# Side-chain replacements in a minibinder against an archaeal protein-tyrosine-phosphatase

The target is a protein-tyrosine-phosphatase from Archaea.

Target sequence: MGKIGVLFVCYGNICRSPMAEFVFRKLLDEEGLADRFYVASAATSGDHIGDPVDSRAAAELRMHGISCEGKRGRRLKRSDFTDYDYIVGMDNRNMEYIRWTAPAEPTCEISMLMDHADGGEVADPYYTGDFGRTYRDVSRGCRALLDHIREEHPELMG

Starting minibinder sequence: SAEEILRAHARLRNAYYDLTDAVDRQLERSGGGSPADVRLRESHEAFLREFNKVDEAAFALMLAQQ

Co-folded model of the target and the binder:
Amino acid sequence: MGKIGVLFVCYGNICRSPMAEFVFRKLLDEEGLADRFYVASAATSGDHIGDPVDSRAAAELRMHGISCEGKRGRRLKRSDFTDYDYIVGMDNRNMEYIRWTAPAEPTCEISMLMDHADGGEVADPYYTGDFGRTYRDVSRGCRALLDHIREEHPELMG
Amino acid sequence: SAEEILRAHARLRNAYYDLTDAVDRQLERSGGGSPADVRLRESHEAFLREFNKVDEAAFALMLAQQ
Repeated sequence: MGKIGVLFVCYGNICRSPMAEFVFRKLLDEEGLADRFYVASAATSGDHIGDPVDSRAAAELRMHGISCEGKRGRRLKRSDFTDYDYIVGMDNRNMEYIRWTAPAEPTCEISMLMDHADGGEVADPYYTGDFGRTYRDVSRGCRALLDHIREEHPELMG
Repeated sequence: SAEEILRAHARLRNAYYDLTDAVDRQLERSGGGSPADVRLRESHEAFLREFNKVDEAAFALMLAQQ
């Protein structure tokens, strides 16, 4: 397959990782790269399997012209580590789960989103209530992530 | 002991991966649409839901051992 796979991961797959998924898709579209990638998101827990994106997260995305209609939560699965080239967590607890469940020698790069940018975690807006801050952090992280991926895939320079 | 539980869980997880791979191969081979295929998929999904509960508990146990 000639496409690059990117999977965003958070606890519930209803706030942070769906926001990152759809922000990253928009960024790719703006860069003319949408057909070079497949982008998804998943959860570390089973709490929200089948649930739509949290209405507050969806509202925040809509304010920026981004639709997430049709997205349903799902849990991270073993095949994700072979099907995706990049698996990206939002916070340290996400990273602990990802590395614990990963195969011994994964073929994907595992990282935390904001490590590509200015460091730190993307706080869980389910608890903070601040979806605008989450959007801003995710947007900054996704741009930095795309820059990182382009450095590793020079054929994407256009 | 916690170590014994976590080792047992690791074996269960490997068995779950093998089962999932076998289910996926069978559904791909058969097309996935027959009543038998639907029952297989539904049974596997039900098992996955229970496995997820055990996996979350094992993760919590692993964190407690740190």

All structures and binding outcomes here are predictions from modelled interfaces, not measurements.

## 1. Mutant E56Y

E56Y is predicted to bind worse than the starting design, which serves as the reference. In binder helix 2, Glu56 rests against the target's Ser45 and hydrogen-bonds to the Gly46 backbone, though it lies near the like-charged Asp47. The mutant cannot be placed reliably on the target, so a poor fit of the bulky ring against this loop is only a conjecture.

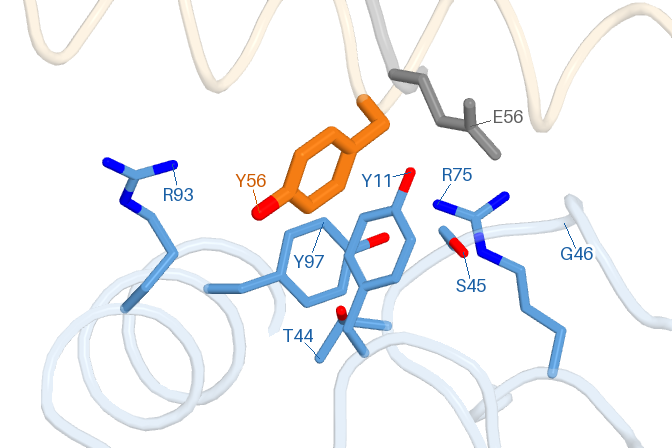
E56Y, with the old side chain in gray, the new one in orange and target residues, including Thr44, Ser45 and Gly46, in blue. The close-ups each come from a single predicted structure, whose polar contacts are dashed; the text goes by what most predictions agree on, which may be fewer bonds.

## 2. Mutant M62R

With M62R, computed binding goes down. Met62, in binder helix 2, lies against the target's Trp100, a typical pairing of a flexible nonpolar chain with an aromatic ring. A charged arginine may suit that surface less well, but its modelled position is uncertain.

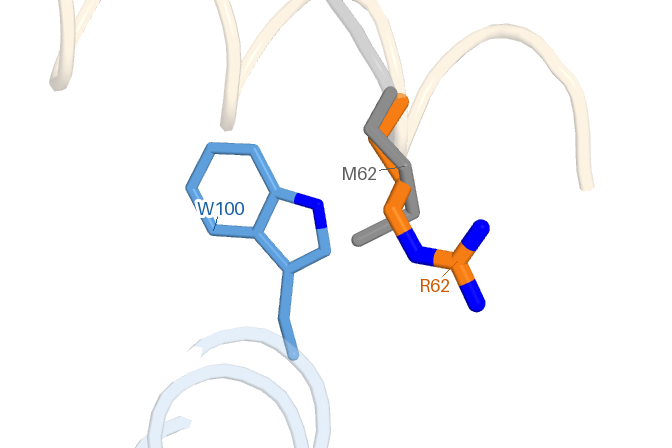
M62R beside the target's Trp100.

## 3. Mutant M62V

M62V ranks worse than the reference. Valine is nonpolar but short and branched, and may not reach the target's Trp100 as methionine does. No dependable model of the bound mutant is available to confirm this, and the binder keeps Met62.

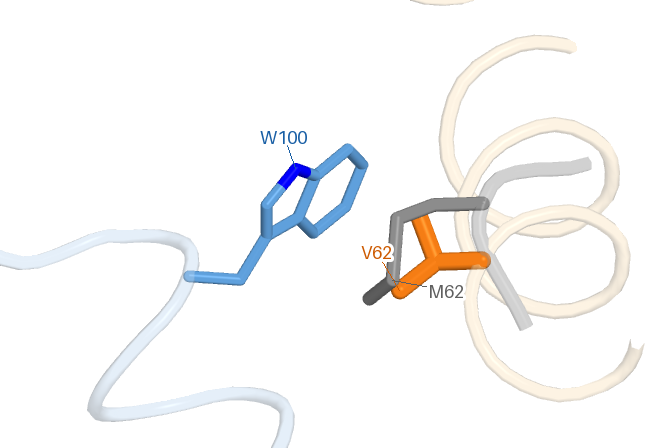
M62V beside the target's Trp100.

## 4. Mutant F59I

The modelled interaction gets much weaker with F59I. Phe59, in binder helix 2, nestles against a helical patch of the target formed by Arg93, Glu96, Tyr97 and Trp100. How the mutant would sit is unclear, but the large loss suggests that isoleucine cannot substitute for a flat ring here.

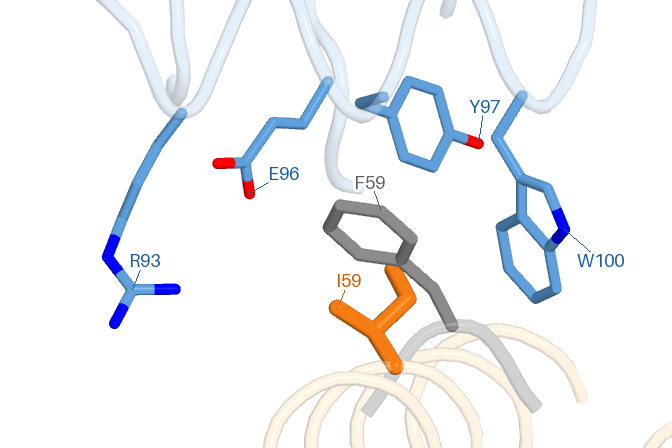
F59I with target residues Arg93, Glu96, Tyr97 and Trp100.

## 5. Mutant Y17D

Y17D is expected to enhance affinity greatly, and the mutant becomes the reference. Tyr17, in binder helix 1, merely leans on the target's Arg78. Asp17 forms a salt bridge with target Arg75, lies against Lys77 and Arg78, and hydrogen-bonds to the Arg78 backbone. A compact carboxylate appears well matched to this basic loop.

Nearby binder residues also engage: Asp18 forms a salt bridge with target Arg78, Asn14 contacts the same arginine, and Arg13 meets target Thr101. The gain therefore probably includes a better seating of helix 1.

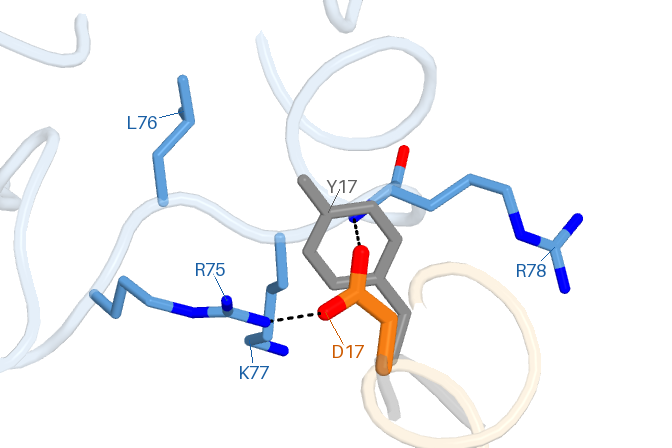
Y17D, with the old binder superimposed on the new pose, near target residues Arg75, Lys77 and Arg78.

## 6. Mutant E56Q

Computed binding goes up with E56Q, which joins Y17D in the reference. In the Y17D complex, binder Glu56 hydrogen-bonds to the target's Tyr11 but remains close to its Asp47. Gln56 bonds instead to the backbone of target Thr44. Relief of charge repulsion is a likely benefit, though the earlier loss with neutral tyrosine suggests that size and shape matter too.

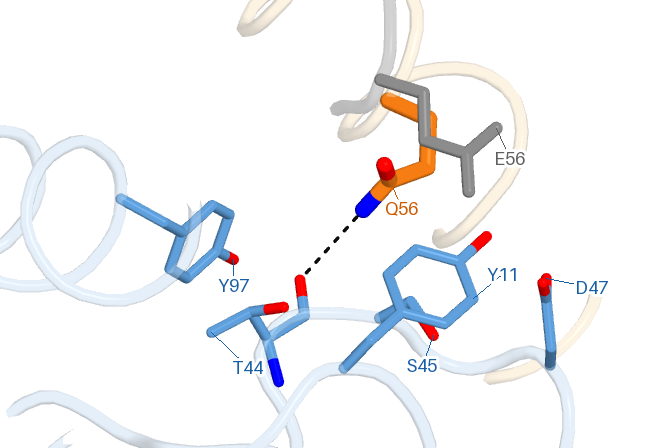
E56Q among target residues Tyr11, Thr44, Ser45 and Asp47.

## 7. Mutant N14H

N14H ranks about level with the reference and is not kept. Asn14 of binder helix 1 both touches and hydrogen-bonds to the target's Arg78, whereas histidine keeps the contact without the bond. Binder Asp55 gains a salt bridge with target Arg75, which may offset that loss.

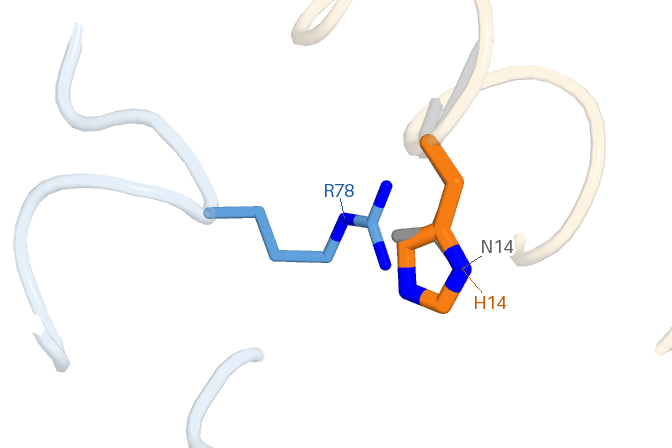
N14H next to the target's Arg78.

## 8. Mutant D17W

D17W is predicted to bind worse than the reference. Tryptophan still lies against the target's Lys77 and Arg78 but gives up the Arg75 salt bridge and the Arg78 backbone hydrogen bond. Binder Asp21 also loses its bonds to target Lys77 and Ser79, and binder Asn14 its packing against Arg78. New contacts from binder Asp55 to target Arg75 and Trp100 apparently do not compensate.

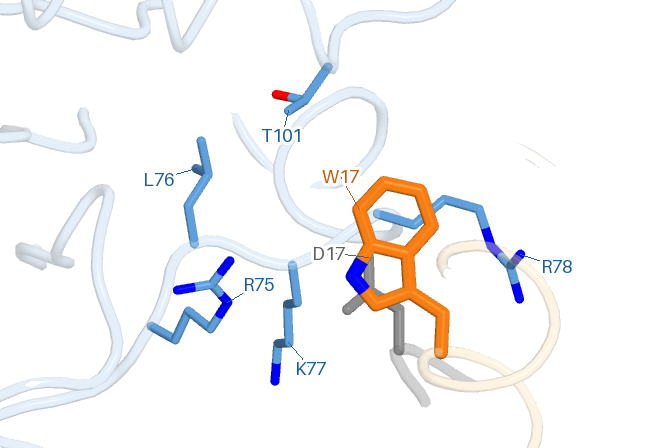
D17W with target residues Arg75, Lys77, Arg78 and Thr101.

## 9. Mutant L6M

Computed binding is essentially unchanged by L6M, so the reference stands. Leucine and methionine alike only graze the target's Trp100 from this site in binder helix 1, consistent with a peripheral role.

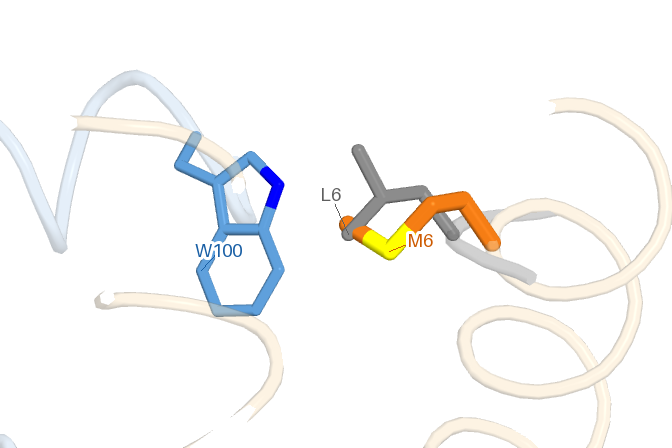
L6M near the target's Trp100.

## 10. Mutant F59Y

F59Y is expected to reduce affinity. Tyrosine stays against the target's Tyr97 and Trp100 and adds a hydrogen bond to Glu96, but loses phenylalanine's packing with Arg93 and Glu96. The new bond seems to be worth less than a close fit across the whole patch.

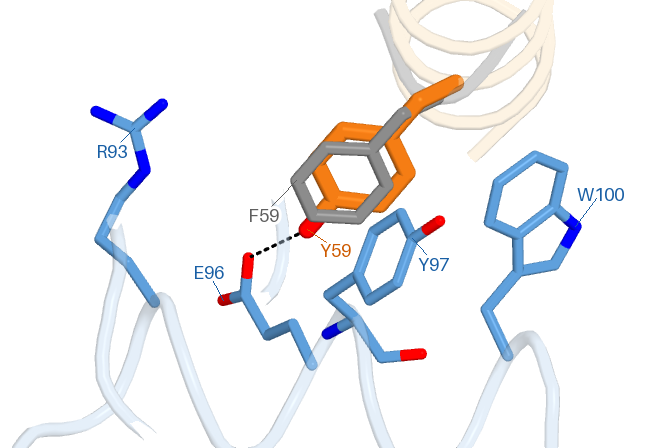
F59Y with target residues Arg93, Glu96, Tyr97 and Trp100.

## 11. Mutant L48Y

With L48Y, the modelled interaction gets weaker. Leu48, in binder helix 2, makes a nonpolar contact with the target's Ile49. Tyrosine retains it, reaches target Gly46 and Arg75, and hydrogen-bonds to the Gly46 backbone. However, binder Glu45 stops touching Ile49, and binder Arg49 loses its hydrogen bond to that residue's backbone. The larger ring may gain its contacts at its neighbours' expense.

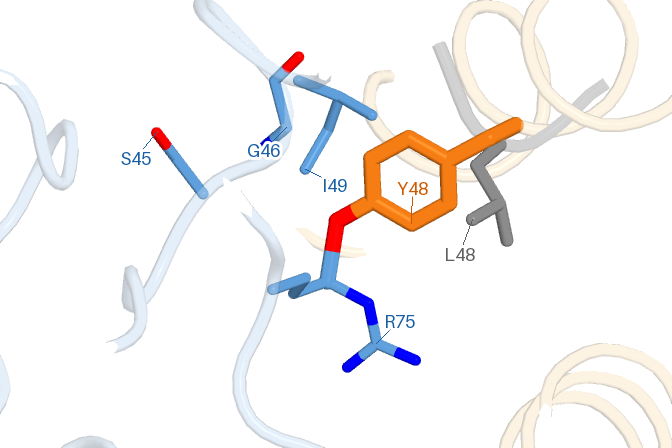
L48Y among target residues Gly46, Ile49 and Arg75.

## 12. Mutant F59W

F59W ranks worse than the reference. The indole contacts the target's Glu96, Tyr97 and Trp100 but, unlike phenylalanine, misses Arg93. Together with the isoleucine and tyrosine mutants, this suggests a patch that fits a plain phenyl ring more closely than other nonpolar or aromatic shapes.

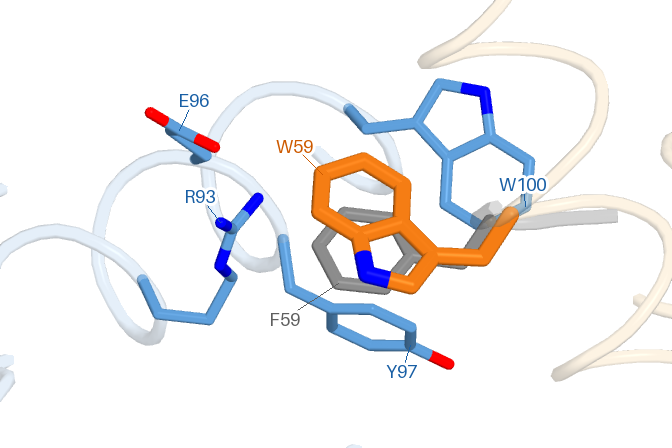
F59W with target residues Arg93, Glu96, Tyr97 and Trp100.

## 13. Mutant Y16V

Y16V is predicted to bind better, and the reference now carries Y16V/Y17D/E56Q. Both tyrosine and valine at this site in binder helix 1 make only marginal contact with the target's Arg75, so the contacts do not explain the gain.

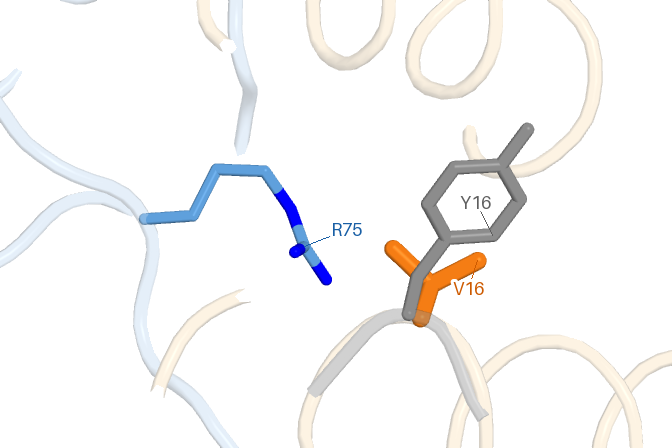
Y16V near the target's Arg75.

## 14. Mutant L63K

The modelled interaction holds roughly steady with L63K, which is not adopted. Leu63, near the end of binder helix 2, rests against the target's Arg93 and Glu96. Lysine forms a salt bridge with Glu96 but brings its positive charge close to Arg93, and the two effects plausibly cancel.

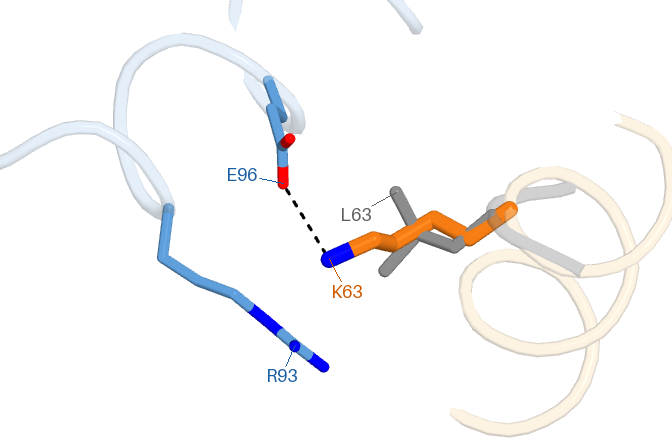
L63K beside target residues Arg93 and Glu96.

## 15. Mutant F51Y

F51Y is expected to leave affinity about the same, and the reference keeps Phe51. Either ring extends from binder helix 2 to lie against the target's Arg75, and the added hydroxyl finds no evident partner.

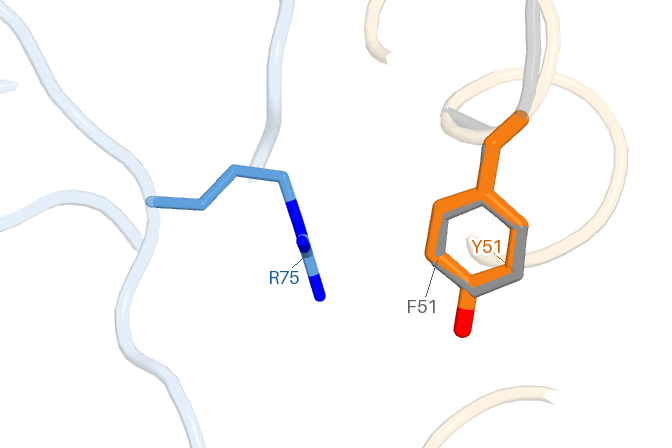
F51Y beside the target's Arg75.

## 16. Mutant D17W

When D17W is made in the reference containing Val16, computed binding goes down. Tryptophan contacts the target's Lys77, Arg78 and now Thr101, but again forfeits the Arg75 salt bridge and the Arg78 backbone bond. Other binder residues rearrange: Asp24 replaces Asp21 as the salt-bridge partner of Lys77, Thr20 leaves that lysine, and Asn14 trades packing for a backbone hydrogen bond with Arg78. These shifts seem unable to make up for the missing carboxylate.

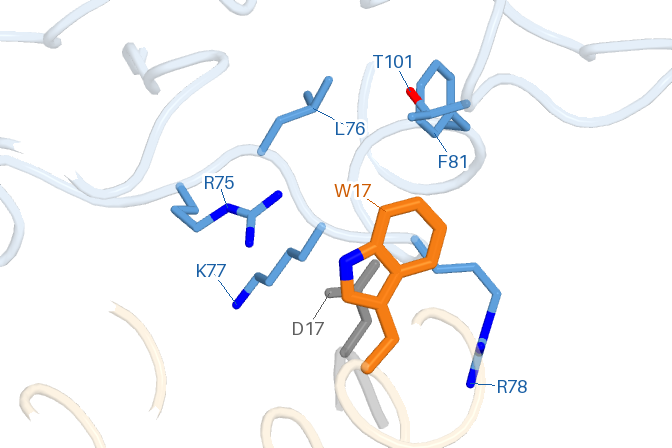
D17W with target residues Arg75, Lys77, Arg78, Phe81 and Thr101.

## 17. Mutant D17N

D17N is predicted to bind far worse, so Asp17 stays. Of aspartate's interactions, asparagine retains only the packing against the target's Arg78. Binder Asn14, Asp18 and Thr20 also lose contacts with the basic loop, although binder Asp24 and Asp55 gain salt bridges to it. Because the two side chains are nearly identical in shape, the result points to charge as the important property. The contacts do not clearly show why asparagine costs more than tryptophan.

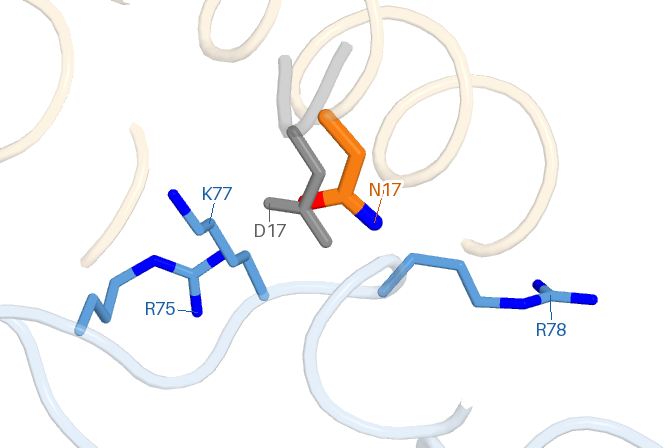
D17N with target residues Arg75, Lys77 and Arg78.

## 18. Mutant R49L

R49L ranks about the same as the reference and is not carried forward. In this complex Arg49, in binder helix 2, only brushes the target's Gly46 and Ile49, while leucine brushes Gly46 alone. There appears to be little interaction to lose.

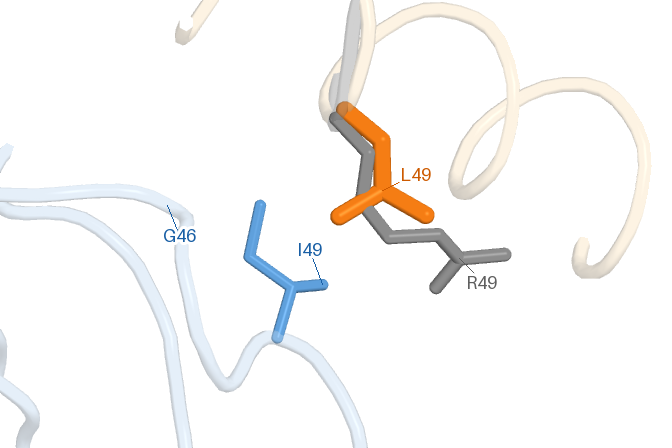
R49L near target residues Gly46 and Ile49.

## 19. Mutant A10V

With A10V, computed binding hardly moves, and the reference is unchanged. Ala10, in binder helix 1, has no consistent contact with the target. Valine just reaches the target's Trp100, probably too lightly to matter.

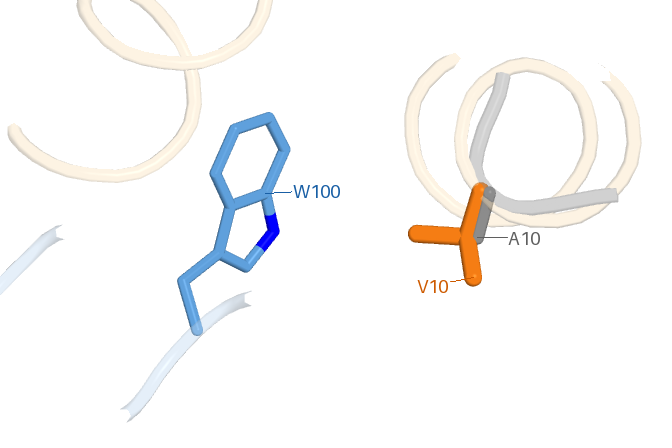
A10V near the target's Trp100.

## The best-ranked design and what the predictions favor

The best design overall is Y16V/Y17D/E56Q. It is predicted to bind far better than the start, and its interface is modelled with confidence.

Its sequence is: SAEEILRAHARLRNAVDDLTDAVDRQLERSGGGSPADVRLRESHEAFLREFNKVDQAAFALMLAQQ

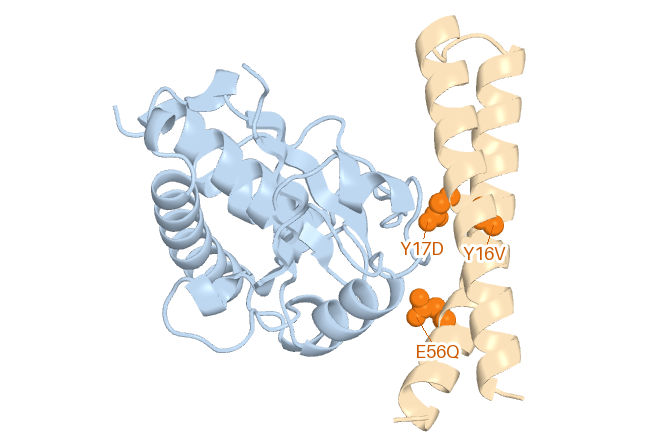
The whole final complex, with the target in pale blue, the binder in pale orange and the side chains of Val16, Asp17 and Gln56 as orange spheres.

Opposite the target's basic loop of Arg75, Lys77 and Arg78, the predictions favor acidic binder side chains. Aspartate at position 17 is central, accompanied by salt bridges from Asp18 and Asp21. The aromatic residues tried at 17, and even the similarly shaped asparagine, rank lower.

Against the target helix running through Arg93 and Trp100, they favor well-fitted nonpolar groups: phenylalanine at binder position 59 over isoleucine, tyrosine or tryptophan, and methionine at 62 over valine or arginine. Along the target loop from Thr44 to Ile49, they favor glutamine at binder position 56, which hydrogen-bonds without placing an acid near Asp47, and leucine at 48. Tyrosine is disfavored at both.

Valine is preferred to tyrosine at binder position 16 for reasons the contacts leave open, while positions 6, 10, 14, 49, 51 and 63 each tolerate the replacement tried. Overall, the predictions favor matched charge and close fit, and weigh against larger side chains that add a hydrogen bond at the cost of existing contacts.